# Replacing residues in a nanobody against a ThiS family protein

The starting design was a nanobody (VHH) directed at a ThiS family protein from Syntrophus, possibly a single domain of it. All structures and binding outcomes here were computed, not measured.

Target sequence: MSIKLLLVDRLSHLTKGKTMFEVSGKTLGECLNALVNRAPGLKQTLFDKSGSQLQDNILVMVNKKDAGAEGLEKTLTDEDVIYVAMMSQH

Starting nanobody: QVQLVESGGGLVQAGGSLRLSCAASGSVSSDALMGWYRQAPGKQRELVAAIFGEDLTGYADSVKGRFTISRDNAKNTVYLQMNSLKPGDTAVYYCNLFYEEDDEVYEYWGQGTQVTVSS

Computed backbone of the complex, before any changes:
């Protein structure tokens, strides 16, 4: 079971232009960790220092409609697509 | 092929408001991430607002509370309401459409619309 994950715009610069990944996981957090294991340069961009929360400027959306309030514990299915975007910080 | 057409830019005094529109023409068969980017002279292009579906939105810190993104899926149109405009909002604003379909990634950009905020 693999889940599609898309890096929006500037995030793909950290992966040498690779935009789409297929990652394994039951939850959003597991899928994002699988991404970071394959692309370690993303870790500090996506996660805070504790590794338990996303950085404030990271927008994660699951499916075409709803990222959900469950955050990293959101359960996913093989029909889900993850979009990860980085908003500009000041 | 999808074409994006921005409109609503122009010259406005500080404190004023503008509403940008971005209409998608062509065949768009699924939901997509739609967003507004801006680029000021001498600066990198930045994502200022994004919308998924009907109500999942994100904003850059510099525009929070002043800008509102919305979409009308029946018209394949996304809007950016810009209030309390500042000279620092001066830039070319670009509409972007980004989505996946059948294991392929699609990305489309408009040609941009100029927003100039005078003091």
């Amino acid at each position: 079971m693999s889940i599609k994950l898309l890096l929006v715009d500037r995030l793909s610069h950290l992966t040498k232009g690779k935009t789409m990944f297929e990652v394994s996981g039951k939850t959003l957090g597991e899928c994002l960790n699988a991404l970071v294991n394959r692309a370690p340069g993303l870790k500090q961009t996506l996660f805070d220092k504790s590794g338990s929360q996303l950085q404030d400027n990271i927008l994660v959306m699951v499916n075409k409609k709803d990222a959900g309030a469950e955050g990293l514990e959101k359960t996913l299915t093989d029909e889900d697509v993850i979009y990860v975007a980085m908003m500009s910080q000041h | 092929q999808v074409q994006l057409v921005e409109s609503g830019g122009g010259l406005v005094q500080a404190g004023g408001s503008l509403r940008l529109s971005c209409a998608a023409s062509g065949s768009v068969s699924s939901d997509a991430l739609m967003g507004w980017y801006r680029q000021a002279p001498g600066k990198q292009r930045e994502l200022v607002a994004a919308i998924f579906g009907e109500d999942l939105t994100g904003y850059a810190d510099s525009v929070k509370g002043r800008f509102t993104i919305s979409r009308d899926n029946a018209k394949n149109t996304v809007y950016l309401q810009m209030n309390s405009l500042k000279p620092g909002d001066t830039a070319v604003y670009y509409c972007n459409l980004f989505y996946e379909e059948d294991d392929e990634v699609y990305e489309y950009w408009g040609q941009g619309t100029q927003v100039t905020v005078s003091s």

Residues are numbered sequentially along each chain, not by an antibody scheme.

The nanobody lay across the target's strands and adjoining loops. In CDR1, Asp31 rested against target Lys64, and Leu33 against target Val8. In CDR2, Phe52 covered target Met61 and Tyr83, while Leu56 met the target loop from Lys65 to Ala67. CDR3 placed Phe98 among target Leu6, Val8, Thr19 and Tyr83, with Glu100 and Asp103 forming salt bridges to target Lys4. The framework also took part, around target Asp9, Met87 and Ser88.

Each candidate was made from the template, meaning the best design so far.

## Phe52Asp

With Phe52Asp, predicted affinity decreased sharply. The ring had lain against target Met61 and Tyr83, and the candidate could not be placed reliably. A short, charged side chain probably made a poor cover for this largely nonpolar patch.

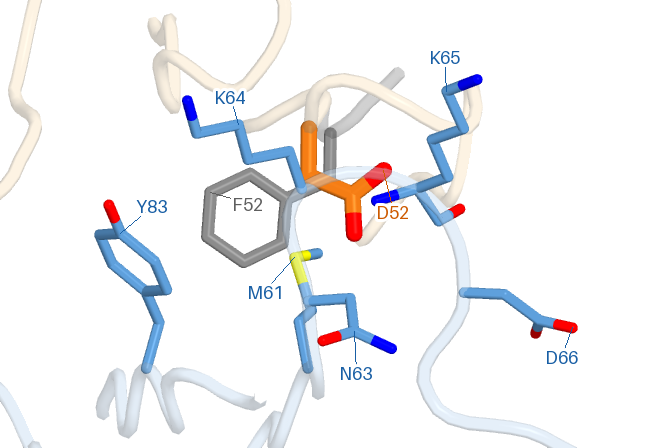
Phe52Asp laid onto the template's pose near target Met61 and Tyr83, with the old side chain gray, the new one orange and target residues blue. These views use one predicted model apiece and draw its polar contacts as dashes; the text follows the consensus of the predictions, so the two can differ.

## Glu100Asp

Glu100Asp lowered predicted affinity. Aspartate kept the salt bridge to target Lys4 and the packing against Lys4 and Leu6, but the backbone hydrogen bond to target Tyr83 disappeared. Reaching the lysine with a shorter side chain may have pulled the loop out of position.

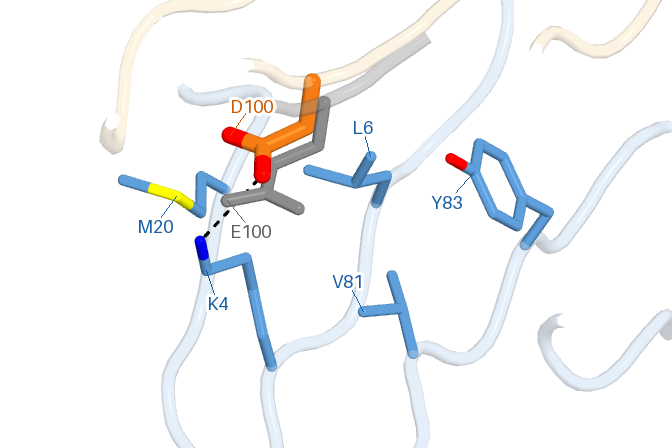
Glu100Asp beside target Lys4, Leu6 and Tyr83.

## Tyr99Phe

Predicted affinity was essentially unchanged by Tyr99Phe, and the template stayed as it was. Either ring at this CDR3 position only grazed target Tyr83, suggesting that the hydroxyl contributed little.

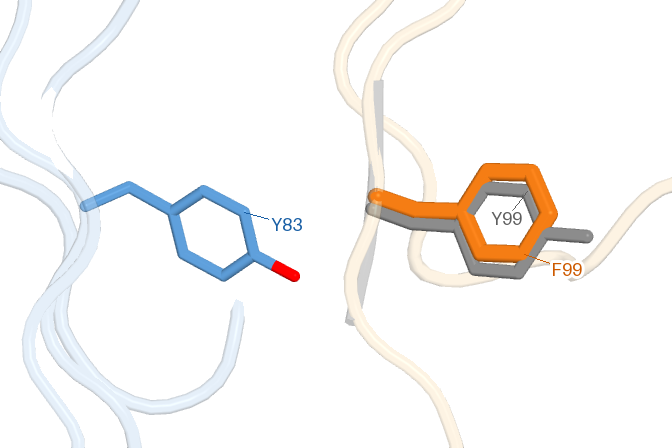
Tyr99Phe next to target Tyr83.

## Leu56Trp and Phe98Asn

Together, Leu56Trp and Phe98Asn gave much lower predicted affinity. No dependable pose emerged. Tryptophan may have crowded the target loop at Lys65 to Ala67, or asparagine may have suited the nonpolar target Leu6 and Val8 poorly; the effects could not be separated.

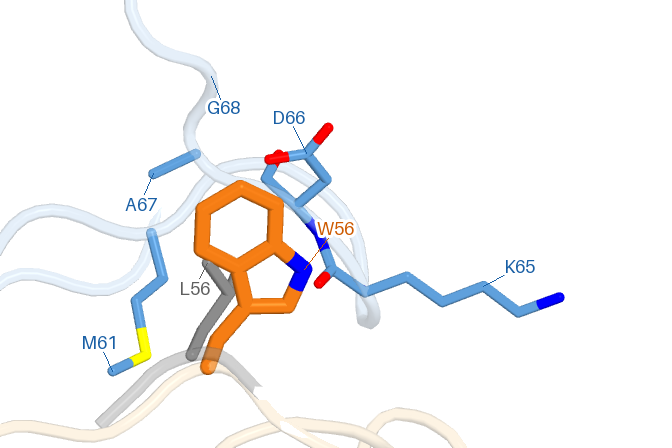
Leu56Trp superimposed on the template's pose, by target Lys65, Asp66 and Ala67.

## Tyr59Arg and Phe98Val

Predicted affinity decreased with Tyr59Arg and Phe98Val. Tyr59 in CDR2 had only brushed target Met87, whereas Phe98 had spanned target Leu6, Val8, Thr19 and Tyr83. Valine was perhaps too small for that space, but the pose was uncertain and the new charge could also have mattered.

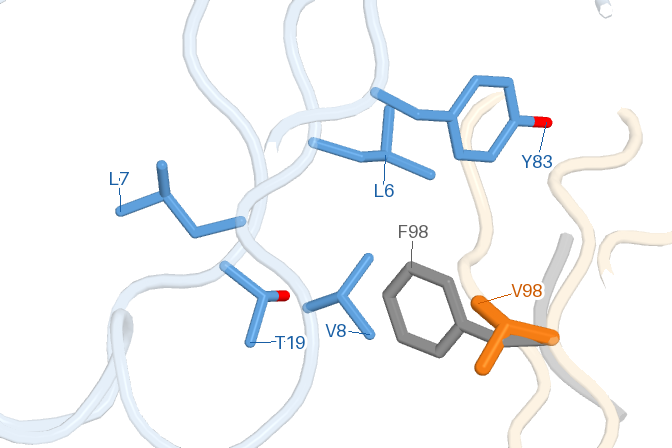
Phe98Val among target Leu6, Val8, Thr19 and Tyr83.

## Phe52His and Asp103Thr

The candidate carrying Phe52His and Asp103Thr had far lower predicted affinity, and its placement was unresolved. Histidine offered target Met61 and Tyr83 a smaller, more polar ring, while threonine removed a charge that had paired with target Lys4. Either could have contributed.

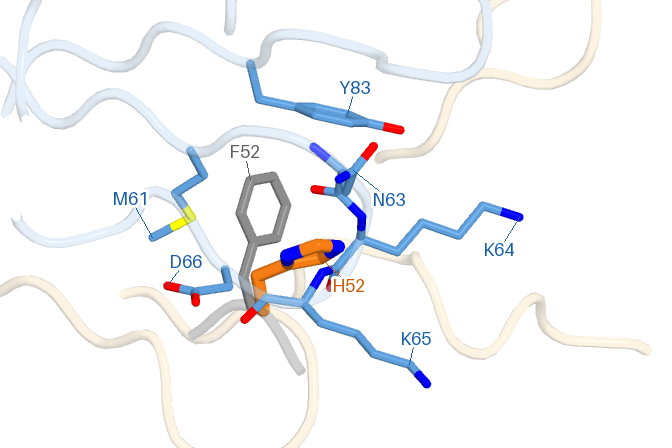
Phe52His overlaid on the template's pose near target Met61 and Tyr83.

## Phe52Ala and Glu100Ile

A large decrease in predicted affinity followed Phe52Ala and Glu100Ile. With no trustworthy pose, only chemistry suggested why: alanine lacked the bulk to cover target Met61 and Tyr83, and isoleucine could not form a salt bridge with target Lys4.

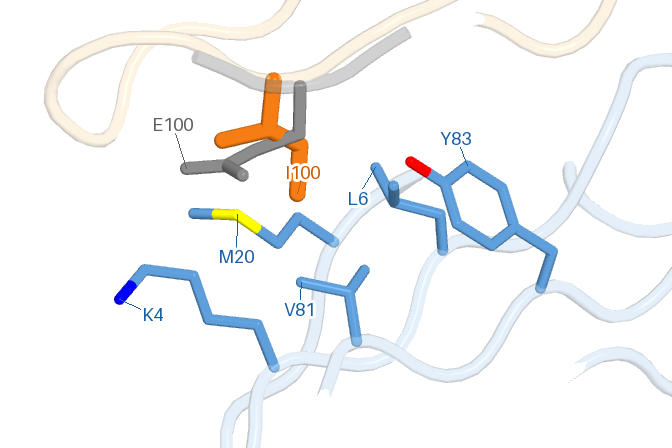
Glu100Ile near target Lys4, Leu6 and Tyr83.

## Ser30Asp and Phe52Arg

With Ser30Asp and Phe52Arg, predicted affinity increased, and this candidate became the template. Arg52 lay against target Tyr83, as the ring had, and also against Val81, while hydrogen bonding to the target backbone at Met61 and Val81. Arginine can do both because its long hydrocarbon stem ends in hydrogen bond donors. Position 30 in CDR1 made no lasting contact before or after, though neither replacement was tested alone.

Elsewhere, binder Asp31 gained a backbone hydrogen bond to target Tyr83, the backbones of binder Leu47 and target Ser88 bonded, and binder Phe98 reached target Leu7.

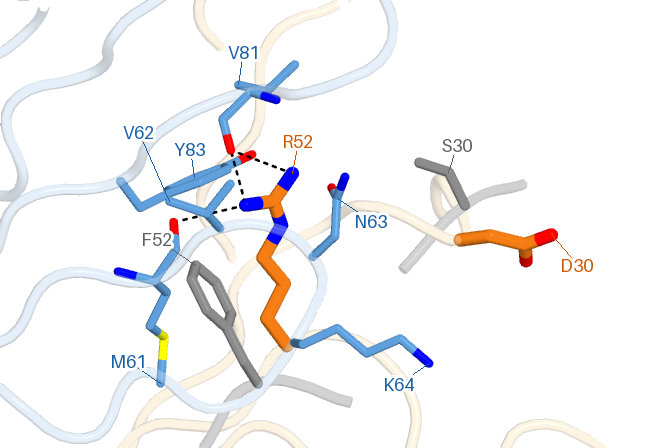
Phe52Arg and Ser30Asp with target Met61, Lys64, Val81 and Tyr83.

## Leu33Tyr and Asp103Gly

Leu33Tyr with Asp103Gly made predicted affinity much lower and left no reliable pose. Leu33 had nestled among target Val8, Met61 and Tyr83, where tyrosine may not have fitted. Glycine gave up a salt bridge to target Lys4 and may also have loosened CDR3.

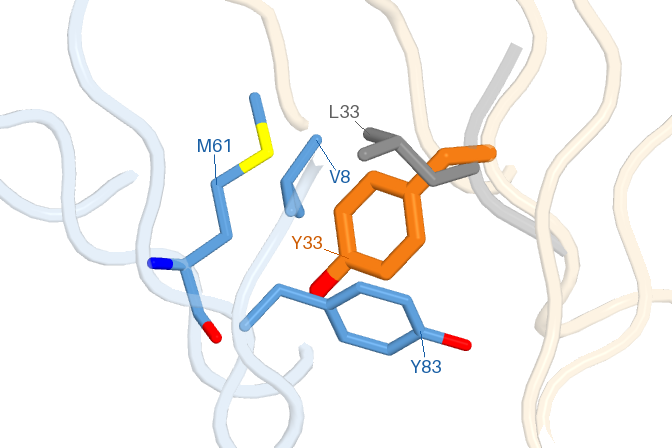
Leu33Tyr laid onto the template's pose among target Val8, Met61 and Tyr83.

## Tyr99Phe on the Arg52 template

This time Tyr99Phe raised predicted affinity, and it was carried forward. The ring still only skimmed target Tyr83. A hydrogen bond appeared elsewhere, between binder Ser62 and target His90, but the local contacts did not explain why the same replacement fared differently on this template.

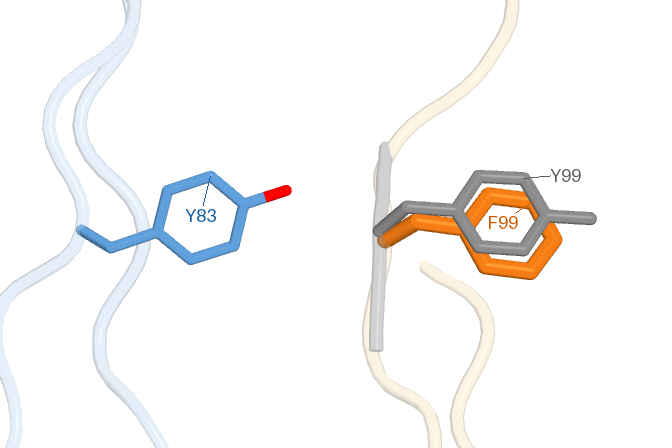
Tyr99Phe alongside target Tyr83.

## Leu56Asn and Phe98Leu

Predicted affinity was higher with Leu56Asn and Phe98Leu, and both entered the template. Leu56 had simply leaned on target Lys64 to Asp66. Asn56 packed against target Met61, Lys64, Lys65 and Ala67 and hydrogen bonded to the backbone of Asn63, Asp66 and Ala67, so an amide appeared to suit this loop.

Leu98 kept contact with target Leu6, Val8 and Tyr83, let go of Leu7 and added a backbone hydrogen bond to Tyr83. Binder Val105 settled against target Thr19 and Met20, while binder Ser62 parted from target His90. The gain could not be assigned to either replacement alone.

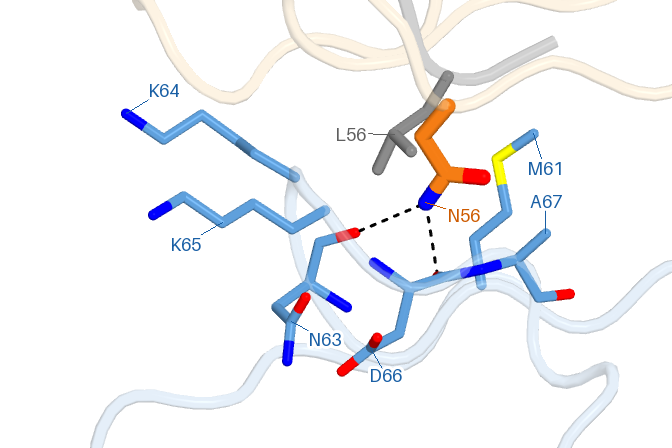
Leu56Asn against target Met61 and the loop from Asn63 to Ala67.

## Arg52Asn

Arg52Asn caused a steep decrease in predicted affinity. Asparagine still touched target Met61 and Lys64 and bonded to the Lys64 backbone, but it lost arginine's hydrogen bonds to Met61 and Val81 and its packing against Asn63 and Tyr83. Binder Leu47 and Asn56 also lost bonds to target Ser88 and Asn63, respectively. Hydrogen bonding ability was apparently insufficient without reach.

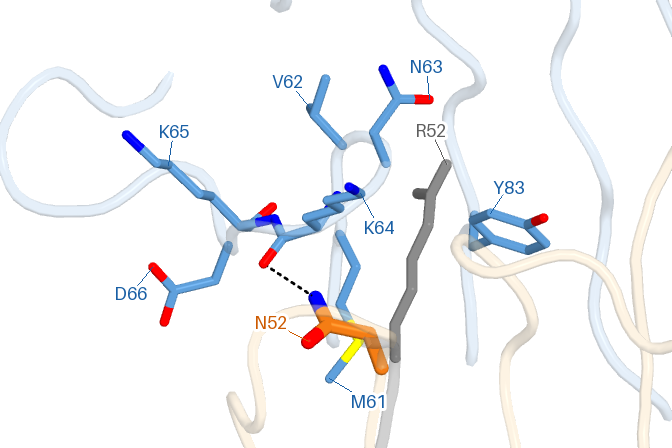
Arg52Asn near target Met61, Lys64 and Tyr83.

## Arg52Lys and Tyr59Phe

Combining Arg52Lys and Tyr59Phe lowered predicted affinity. Lysine preserved the charge and the packing against target Met61 and Tyr83, but bonded to the backbone of Val62 instead of Met61 and Val81. Binder Leu98 lost its bond to target Tyr83. Position 59 hardly met target Met87 either way, so lysine was the likelier cause, though this was not isolated.

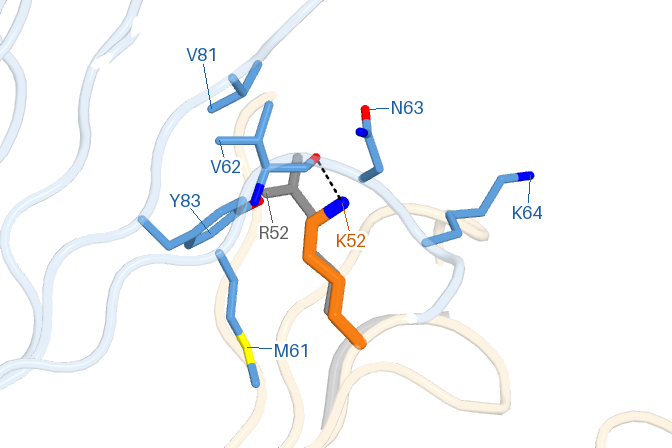
Arg52Lys beside target Met61, Val62, Val81 and Tyr83.

## Asp31Tyr

Predicted affinity was far lower after Asp31Tyr. Tyrosine retained the contact with target Lys64 and the backbone bond to Tyr83, and even reached Asn63. However, the bond between binder Leu47 and target Ser88 vanished, and binder Arg52 and Asn56 lost packing against target Lys64 and Ala67, respectively. The ring may have shifted the nanobody, and removing a negative charge near the lysine may have added to the cost.

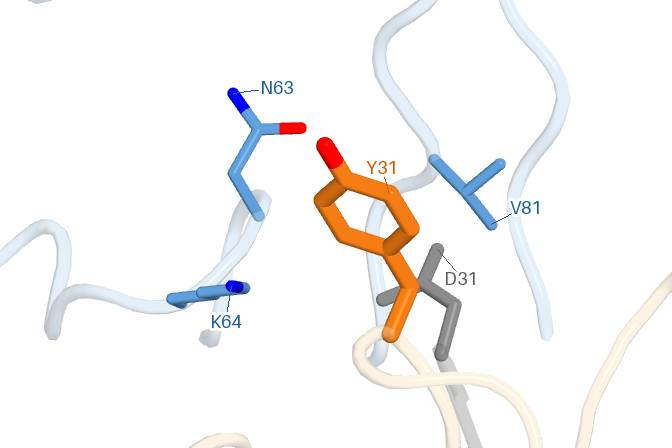
Asp31Tyr by target Asn63, Lys64 and Val81.

## Arg52Gly and Asp103Pro

Arg52Gly and Asp103Pro greatly decreased predicted affinity, and no convincing pose was found. Glycine left no side chain to engage target Met61, Val81 and Tyr83. Proline could not pair with target Lys4 and may have bent CDR3.

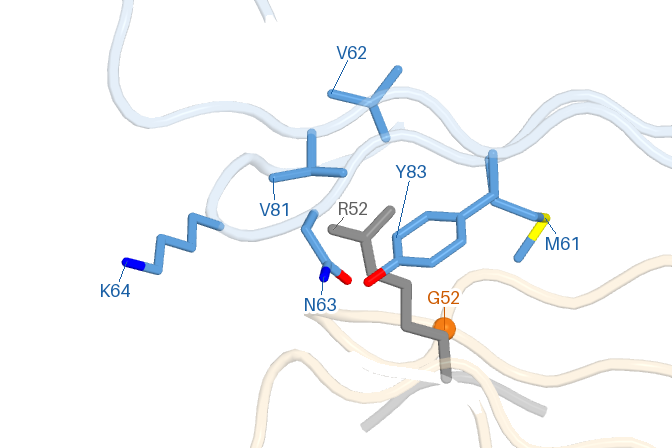
Arg52Gly with target Met61, Val81 and Tyr83.

## Asp103Ser

Asp103Ser left predicted affinity about level and was not adopted. Serine exchanged the salt bridge to target Lys4 for a hydrogen bond, and binder Glu100 lost contact with target Meth20's side of the site. Relief of the repulsion between aspartate and nearby target Glu22 may have offset these changes.

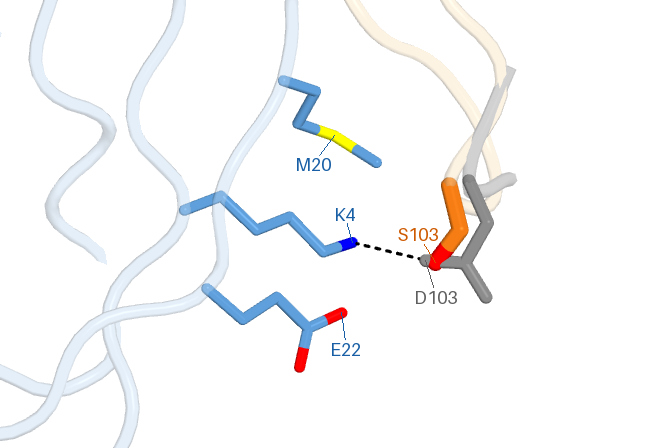
Asp103Ser near target Lys4, Met20 and Glu22.

## Arg52Ile and Gly58Ser

For Arg52Ile with Gly58Ser, predicted affinity was lower. Isoleucine packed against target Met61, Asn63 and Tyr83 but could not supply arginine's hydrogen bonds. Ser58 in CDR2 pressed on target Leu59 and Met61, which glycine had scarcely reached. Meanwhile, target Lys64 lost its salt bridge with binder Asp30 and its contact with binder Asp31, and binder Leu47 lost its bond to target Ser88. These losses probably outweighed the new packing.

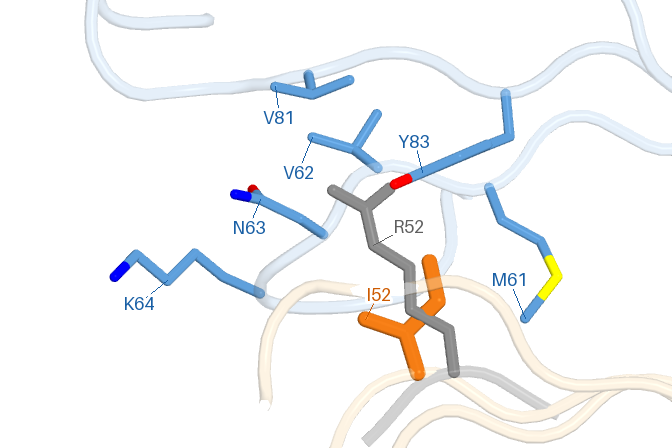
Arg52Ile against target Met61, Asn63 and Tyr83.

## The final design and what the target wants

The best design carried Ser30Asp, Phe52Arg, Leu56Asn, Phe98Leu and Tyr99Phe. Its predicted affinity was much higher than the starting design's, and its interface was modelled with confidence.

Final nanobody: QVQLVESGGGLVQAGGSLRLSCAASGSVSDDALMGWYRQAPGKQRELVAAIRGEDNTGYADSVKGRFTISRDNAKNTVYLQMNSLKPGDTAVYYCNLLFEEDDEVYEYWGQGTQVTVSS

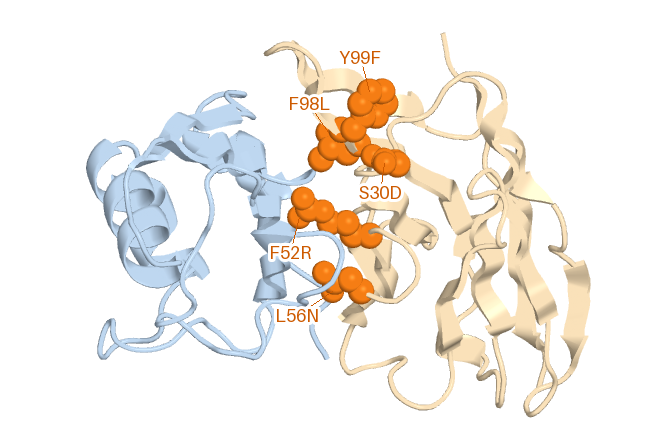
The final complex, with the target pale blue, the binder pale orange and side chains that differ from the start as orange spheres.

The predictions favored a binder that covered the target's Leu6, Val8, Met61 and Tyr83 while hydrogen bonding to the nearby backbone. At binder position 52, arginine did both. Candidates with phenylalanine, lysine or isoleucine there fared less well, and those with small side chains or histidine much worse, often alongside another replacement. An amide at binder position 56 and a leucine at 98 were favored as a pair, with Leu33 sharing the nonpolar patch.

Around this core, the predictions favored acidic binder residues facing target lysines: Asp30 and Asp31 near Lys64, and the longer glutamate at 100 near Lys4. Serine served about as well as aspartate at 103. The predictions argued against shortening binder positions 52 or 100, against a bulky ring at 31 and, less certainly, against rings at 33 or 56 and side chains smaller than leucine at 98. They also favored preserving the backbone bond between binder Leu47 and target Ser88, whose loss repeatedly accompanied lower predicted affinity.